Side-chain changes in a nanobody designed against an Anaeromassilibacillus helix-turn-helix protein

The target, an HTH cro/C1-type domain-containing protein from Anaeromassilibacillus, has this sequence, which may represent a single domain: MKDKVTRDLLRMCQNFRRLRRERGISLEELSKNTLVEESLLQCLEADDVPDAFDVEQFCRMCEYFQIRPSEAFQEPKEANSDRNG

The binder is a nanobody (VHH) of 125 residues, and its starting sequence is: QVQLQESGGGLVQAGGSLRLSCAASGRTDNIILAGWFRQAPGKEREFVAAILWKIDLTKYVDSVKGRFTISRDNSKNTVYLEMNSLKPEDTAVYYCGADEDNEDPSLPLGELDYWGQGTQVTVSS

Computed backbone of the complex, before any changes:
Amino acid sequence: MKDKVTRDLLRMCQNFRRLRRERGISLEELSKNTLVEESLLQCLEADDVPDAFDVEQFCRMCEYFQIRPSEAFQEPKEANSDRNG
Amino acid sequence: QVQLQESGGGLVQAGGSLRLSCAASGRTDNIILAGWFRQAPGKEREFVAAILWKIDLTKYVDSVKGRFTISRDNSKNTVYLEMNSLKPEDTAVYYCGADEDNEDPSLPLGELDYWGQGTQVTVSS
């Protein structure tokens, strides 16, 4: 259980970081549009999830990036690594 | 459909503790968020606590911080609210709510997809 939670936290950080960078969004711009403090966003970029990061902030990140909450925890490799041809 | 069933309410003296449970059944594999709300007589329902189903991200209303703890057991599809240091103002019907995965998550955490029937918590002075 703890190993899965740790993996999901890492995936969340990786996916938010990927989305920000792919779209050319600065941490300042992301902070402004999600109302998540820039210092908190810097922690997430470093794979650190401090206690101040809460459910409401998570949901604002998902809303801004226009992803479902489940997509924040998907595999970084195109979010559908188990798909077969 | 998802069904939520609360249990664990009751009468307790001030300073006491109670643990509420919310068991989810039905098509639960798409649930991403769960929370607790409460409504006292003559008042509007208020947010108490929420948790993401996947990880231990939480949020609490200020009046319960340090006294209440929300947690989850995904193997049982159950969310808990451990209430300590209870006060008479905590008296209310407590409702469990849950939200399905979607691109527009419910905010502020008061418009969830599913609700339980509620369980009464009464704290006597």

The site is largely helical. The target presents a hydrophobic surface that includes Leu9, Phe53, Val55, Phe58, Cys59, Pro69 and Phe73, together with the polar residues Asp8, Asp54, Glu56, Arg68 and Ser70. The nanobody meets it mainly through CDR2 and CDR3, with a small contact from CDR1. Residues are numbered sequentially along each chain, without an antibody numbering scheme. All structures and binding effects here are computed rather than measured, and they may be mistaken. Each mutant is built on and compared with the baseline, the best design up to that point.

P108F is predicted to be a neutral change. Pro108, in the binder's CDR3, has no stable contact with the target, whereas the phenylalanine lies against target Glu56. An aromatic ring probably gains little from an acidic neighbour, and the starting design remains the baseline.

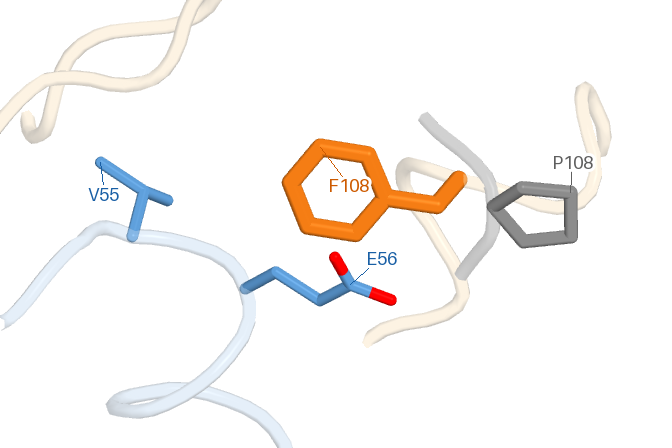
P108F beside target Val55 and Glu56, with the old side chain in gray, the new one in orange and target residues in blue. The close-ups each come from a single predicted structure, whose polar contacts are dashed; a bond that most other predictions lack is treated as absent in the text.

For D101V/L107F, predicted binding to the target is lower. Binder Asp101 in CDR3 forms a salt bridge with target Arg68 and hydrogen bonds to the side chain and backbone of Ser70. Valine still touches Ser70 but can make none of these bonds, and binder Glu103 also loses contact with Arg68. Phe107 meets target Glu56 and Cys59 just as leucine does. The lost polar bonds are the likelier cause, although the changes are not separated.

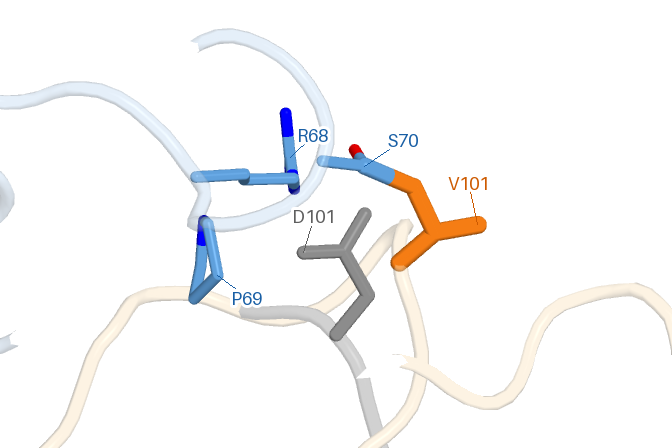
D101V with target Arg68, Pro69 and Ser70.

Modelled affinity after L52A/L57F/P105Y/L107M stands below that of the baseline. In CDR2, binder Leu52 rests on target Val55 and Phe58, while alanine hardly reaches Val55. Phe57 keeps the leucine's contacts with target Phe53 and Phe58 and adds Leu9, Met12, Val49 and Val55. In CDR3, Tyr105 stays on target Cys59, but Met107 has no lasting contact. The salt bridge from binder Lys54 to target Asp8 also goes. The wider reach of Phe57 does not secure a net gain.

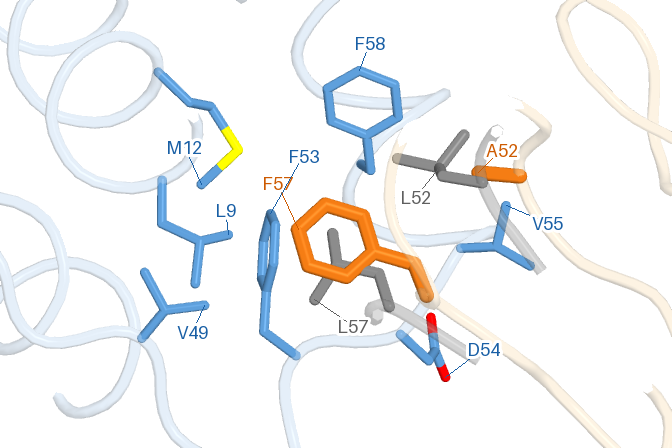
L57F and L52A among target Leu9, Met12, Val49, Phe53, Val55 and Phe58.

E103D is expected to make little difference to binding. Binder Glu103 lies against target Arg68, and the shorter aspartate forms a salt bridge with it. That arginine is already paired with binder Asp101, which may explain why another acidic partner adds so little.

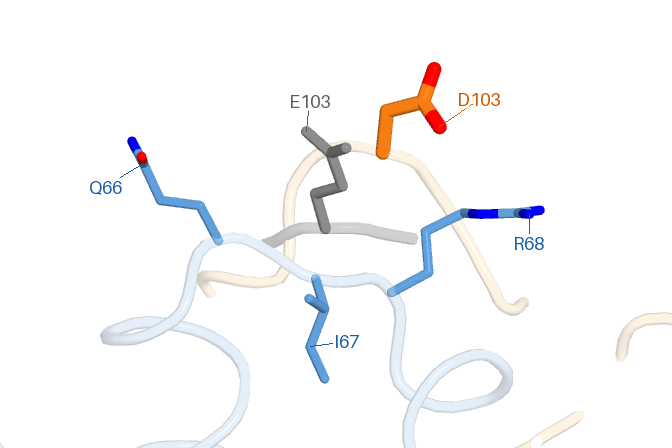
E103D next to target Gln66, Ile67 and Arg68.

For E103I, computed binding holds steady. Isoleucine keeps the contact with target Arg68 and adds Gln66, so this position appears not to need a charge. The salt bridge between binder Lys54 and target Asp8 is absent here too, a hint that it contributes little.

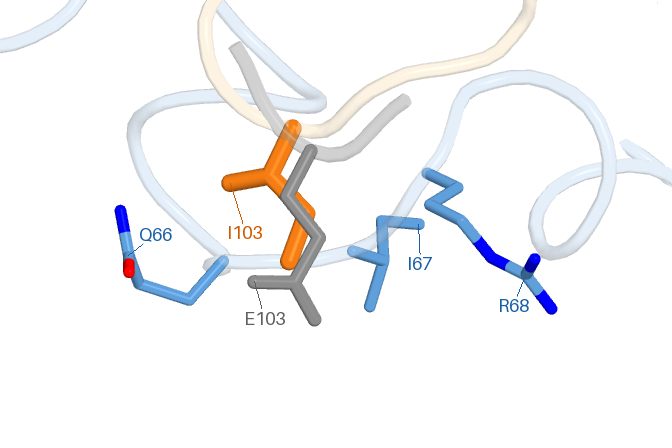
E103I alongside target Gln66, Ile67 and Arg68.

Predicted affinity after D101M/N102G/D104E/L109M falls far below that of the baseline. Within CDR3, Met101 touches target Ser70 but gives up the salt bridge and hydrogen bonds, and binder Glu103 again leaves target Arg68. Gly102, like the asparagine it replaces, only grazes the target. Glu104 avoids the aspartate's close approach to the like-charged target Glu63, and Met109 gains a contact with target Glu56. Losing Asp101 probably hurts, and glycine may loosen the loop, but the large drop cannot be assigned to one change.

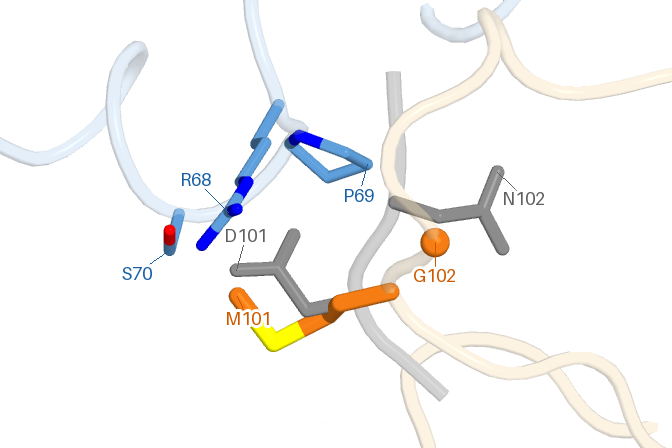
D101M and N102G near target Arg68, Pro69 and Ser70.

I32D/I51V is predicted to give a worse binder. Residue 32 in CDR1 touches target Pro69 before and after, and residue 51 in CDR2 only brushes target Val55 in either form. Binder Lys54 trades its salt bridge with target Asp8 for simple contact. A plausible cost is the placing of a carboxylate against a nonpolar proline ring, which offers it no hydrogen bond.

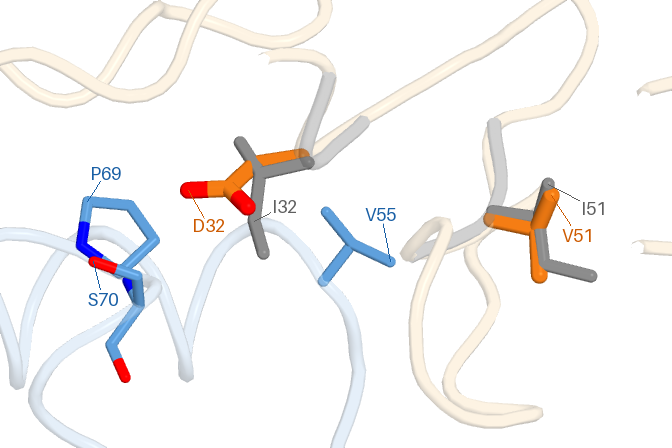
I32D and I51V with target Val55, Pro69 and Ser70.

For L52Y, modelled binding is weaker. Tyrosine retains the leucine's contacts with target Val55 and Phe58 and extends to Cys59 and Pro69, so lost contacts do not explain the result. Its rigid ring and polar hydroxyl may suit this hydrophobic patch less well than leucine does.

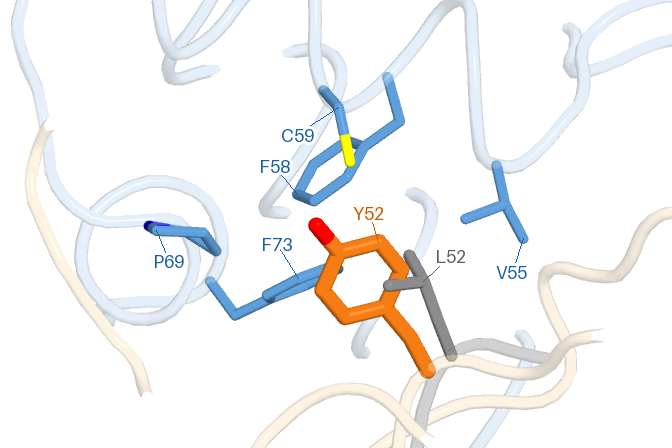
L52Y among target Val55, Phe58, Cys59, Pro69 and Phe73.

Computed affinity after I55M/P105W is below the baseline's. Binder Ile55 in CDR2 sits on target Asp8, Leu9 and Phe73, and methionine lets go of Leu9. Trp105 adds target Pro69 to the proline's contact with Cys59. Meanwhile, binder Lys54 loses its hold on target Asp8 and Phe73, and the backbone hydrogen bond between binder Thr58 and target Val55 disappears. Together these losses suggest that one or both changes unseat CDR2.

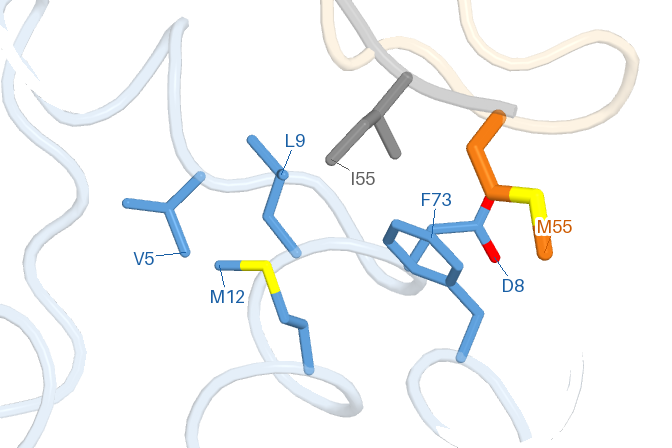
I55M near target Val5, Asp8, Leu9, Met12 and Phe73.

L52H/L57K is predicted to give a much worse binder. The two CDR2 leucines cover target Phe53, Val55 and Phe58, and without them the complex cannot be modelled with confidence, so no new contacts can be described. Burying a polar histidine and a charged lysine on this surface would probably cost them their hydration with little in return.

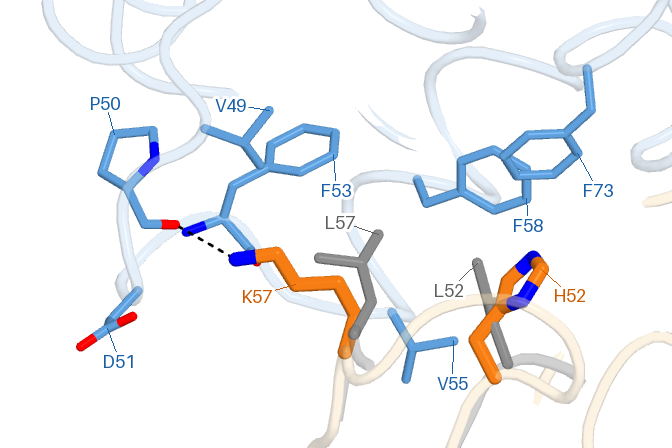
L57K and L52H with target residues including Val49, Phe53, Val55 and Phe58.

For K54I/I55V, predicted binding is higher. Binder Lys54 pairs with target Asp8 and touches Phe73, but it also lies near the positively charged target Lys4. Isoleucine keeps contact with Asp8 and Phe73, shedding both the salt bridge and the repulsion. The binder's new Val55 holds target Asp8, Leu9 and Phe73 and adds Val5, while binder Leu57 now reaches Leu9. Branched nonpolar residues seem to suit this corner, though the credit belongs to the pair. This mutant becomes the baseline.

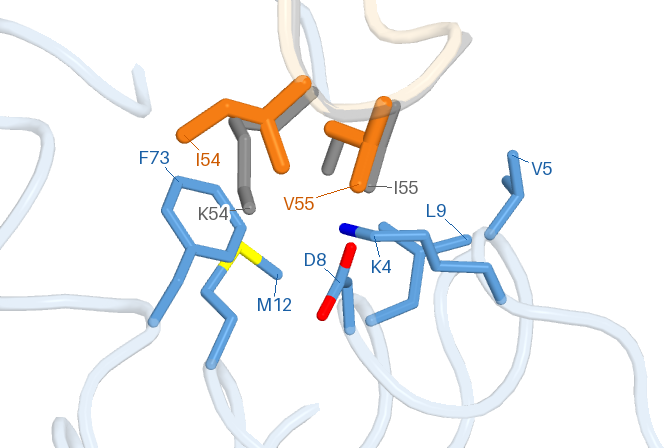
I55V and K54I beside target Lys4, Val5, Asp8, Leu9, Met12 and Phe73.

Modelled affinity after W53L rises above that of the baseline. Neither tryptophan nor leucine at this CDR2 position keeps in contact with the target, although binder Leu57 gains a contact with target Val55. The effect is presumably indirect, perhaps because the smaller side chain lets the loop settle better. The change is carried forward.

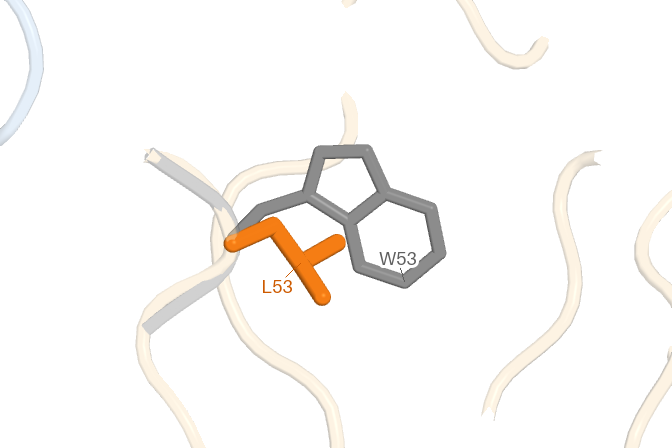
W53L, with no target residue close enough to be drawn.

I32V/L33I/D56G/P105I is expected to give a better binder. In CDR1, Val32 stays on target Pro69, and Ile33 packs against target Val55, which the leucine only skims. In CDR2, Gly56 gives up a faint contact with target Val5. In CDR3, the proline by now touches target Cys59 and Pro69, and Ile105 keeps only Pro69. Binder Leu52 gains contact with target Val55, while binder Ile54 leaves Asp8. Closer packing around target Val55 may be the benefit, but no change is isolated, and all four enter the baseline.

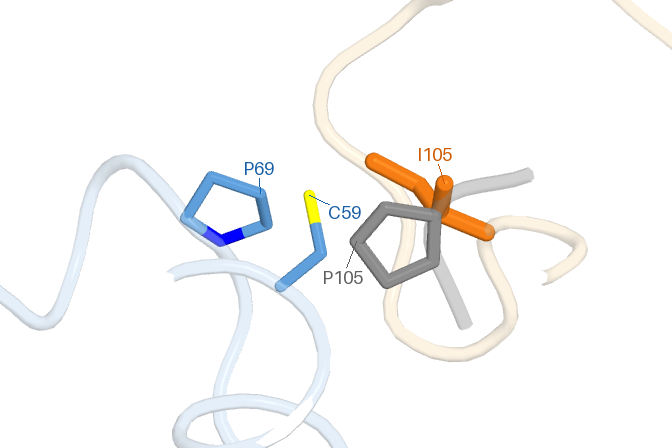
P105I with target Cys59 and Pro69.

For D101A, computed binding is lower. Alanine still touches target Ser70, but the hydrogen bonds to it and the salt bridge with Arg68 vanish. Binder Leu52, Leu57 and Glu103 also lose contact with target Val55, Phe58 and Arg68, respectively. Because this change is made alone, it supports the inference that Asp101 anchors the interface, consistent with the valine and methionine mutants.

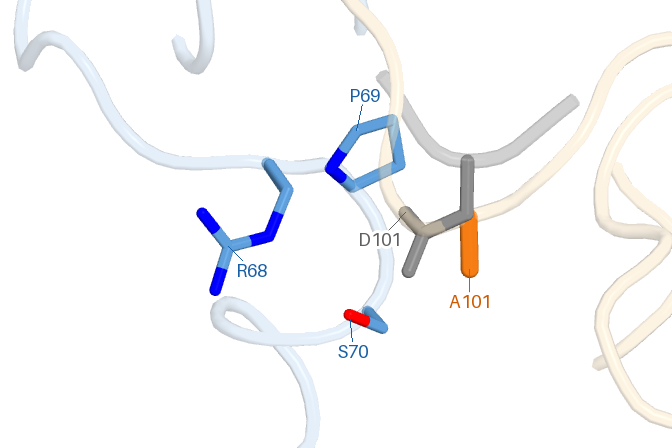
D101A facing target Arg68, Pro69 and Ser70.

Predicted affinity after V32S/L52I/L57F/E103K stands below the baseline's. Ser32 offers target Pro69 a small polar group in place of a nonpolar one. Ile52 keeps target Val55 and Phe58 but misses Phe73, which the baseline leucine reaches. Phe57 again spreads to target Leu9, Met12 and Val49. Lys103 loses contact with the like-charged target Arg68, and binder Ile33 leaves target Val55. Any of the changes could contribute, and new contacts from binder Ala50, Ile54 and Lys59 do not make up the loss.

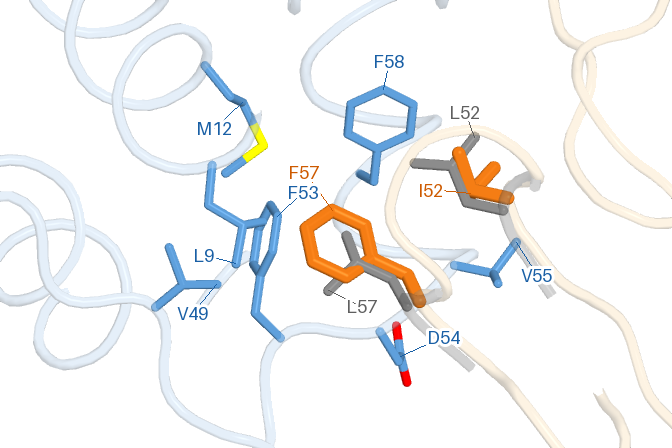
L57F and L52I among target Leu9, Met12, Val49, Phe53, Val55 and Phe58.

L57K/D101S/N102W/E103D is predicted to bind far less well, and no reliable arrangement of the complex emerges. The mutant replaces binder Leu57, which lies on target Phe53, Val55 and Phe58, with a charged residue, and removes the carboxylate that pairs with target Arg68 from position 101. It also puts a bulky ring at the marginal position 102. E103D is neutral alone on the starting design, so suspicion falls on the other changes.

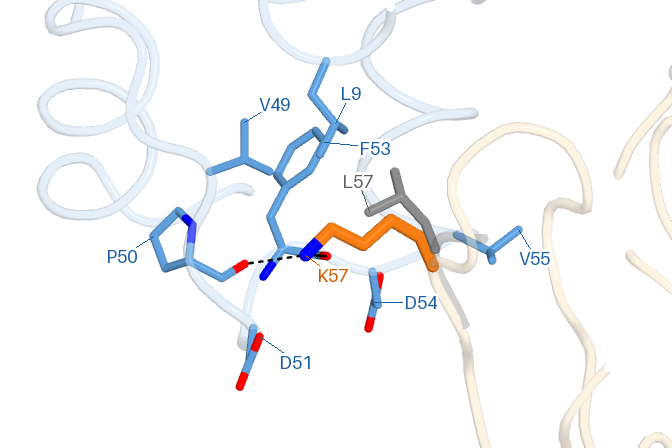
L57K with target residues including Leu9, Val49, Phe53 and Val55.

For E103V, modelled binding is about level with the baseline. Valine adds target Gln66 and Ile67 to the glutamate's contact with Arg68, and binder Leu107 gains contact with target Glu56. As with aspartate and isoleucine, the contacts at position 103 shift without evident benefit, and the glutamate is retained.

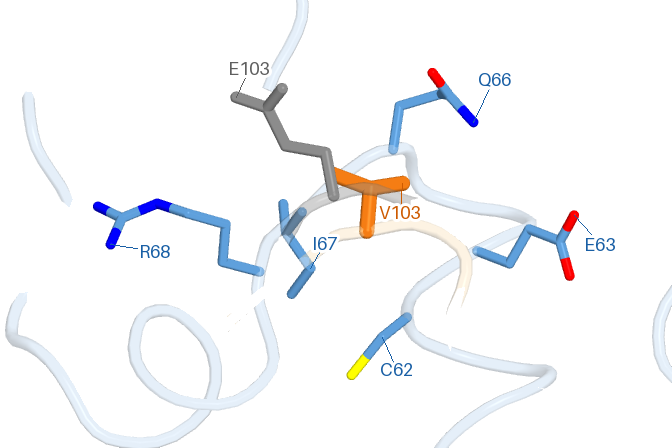
E103V near target Cys62, Glu63, Gln66, Ile67 and Arg68.

The best design overall carries I32V/L33I/W53L/K54I/I55V/D56G/P105I. It has a confidently modelled interface and is predicted to bind far better than the starting design. Its sequence is: QVQLQESGGGLVQAGGSLRLSCAASGRTDNIVIAGWFRQAPGKEREFVAAILLIVGLTKYVDSVKGRFTISRDNSKNTVYLEMNSLKPEDTAVYYCGADEDNEDISLPLGELDYWGQGTQVTVSS

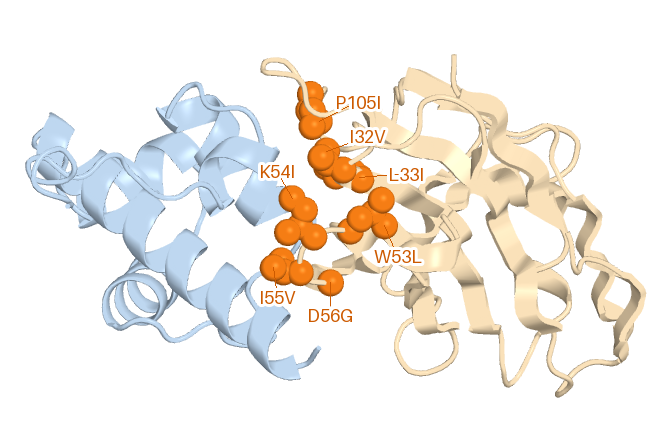
The final complex, with the target in pale blue, the binder in pale orange and the side chains that differ from the start as orange spheres.

Against this target, the predictions favor aliphatic side chains over the hydrophobic surface, supported by polar anchors. Binder Leu52 and Leu57 cover target Phe53, Val55, Phe58 and Phe73. Binder Ile54 and Val55 suit the region around target Leu9 and Phe73, and leucine is preferred to tryptophan at neighbouring position 53. Binder Val32 and Ile105 on target Pro69, and Ile33 on target Val55, complete the packing, although they are supported only as a group with Gly56. The clearest polar requirement is binder Asp101, bonded to target Arg68 and Ser70. The final design also keeps the backbone hydrogen bond from binder Thr58 to target Val55 and the salt bridges from binder Lys59 to target Asp54 and Glu56, though neither binder residue is varied.

The predictions disfavor removing Asp101 or placing tyrosine at 52. On the weaker evidence of combined changes, they also disfavor other replacements of Leu52, lysine or phenylalanine at 57, polar residues at 32 and aromatic ones at 105. Position 103 accepts acidic or branched nonpolar residues without gain, and throughout the interface a side chain that merely touches more of the target is not necessarily predicted to bind it better.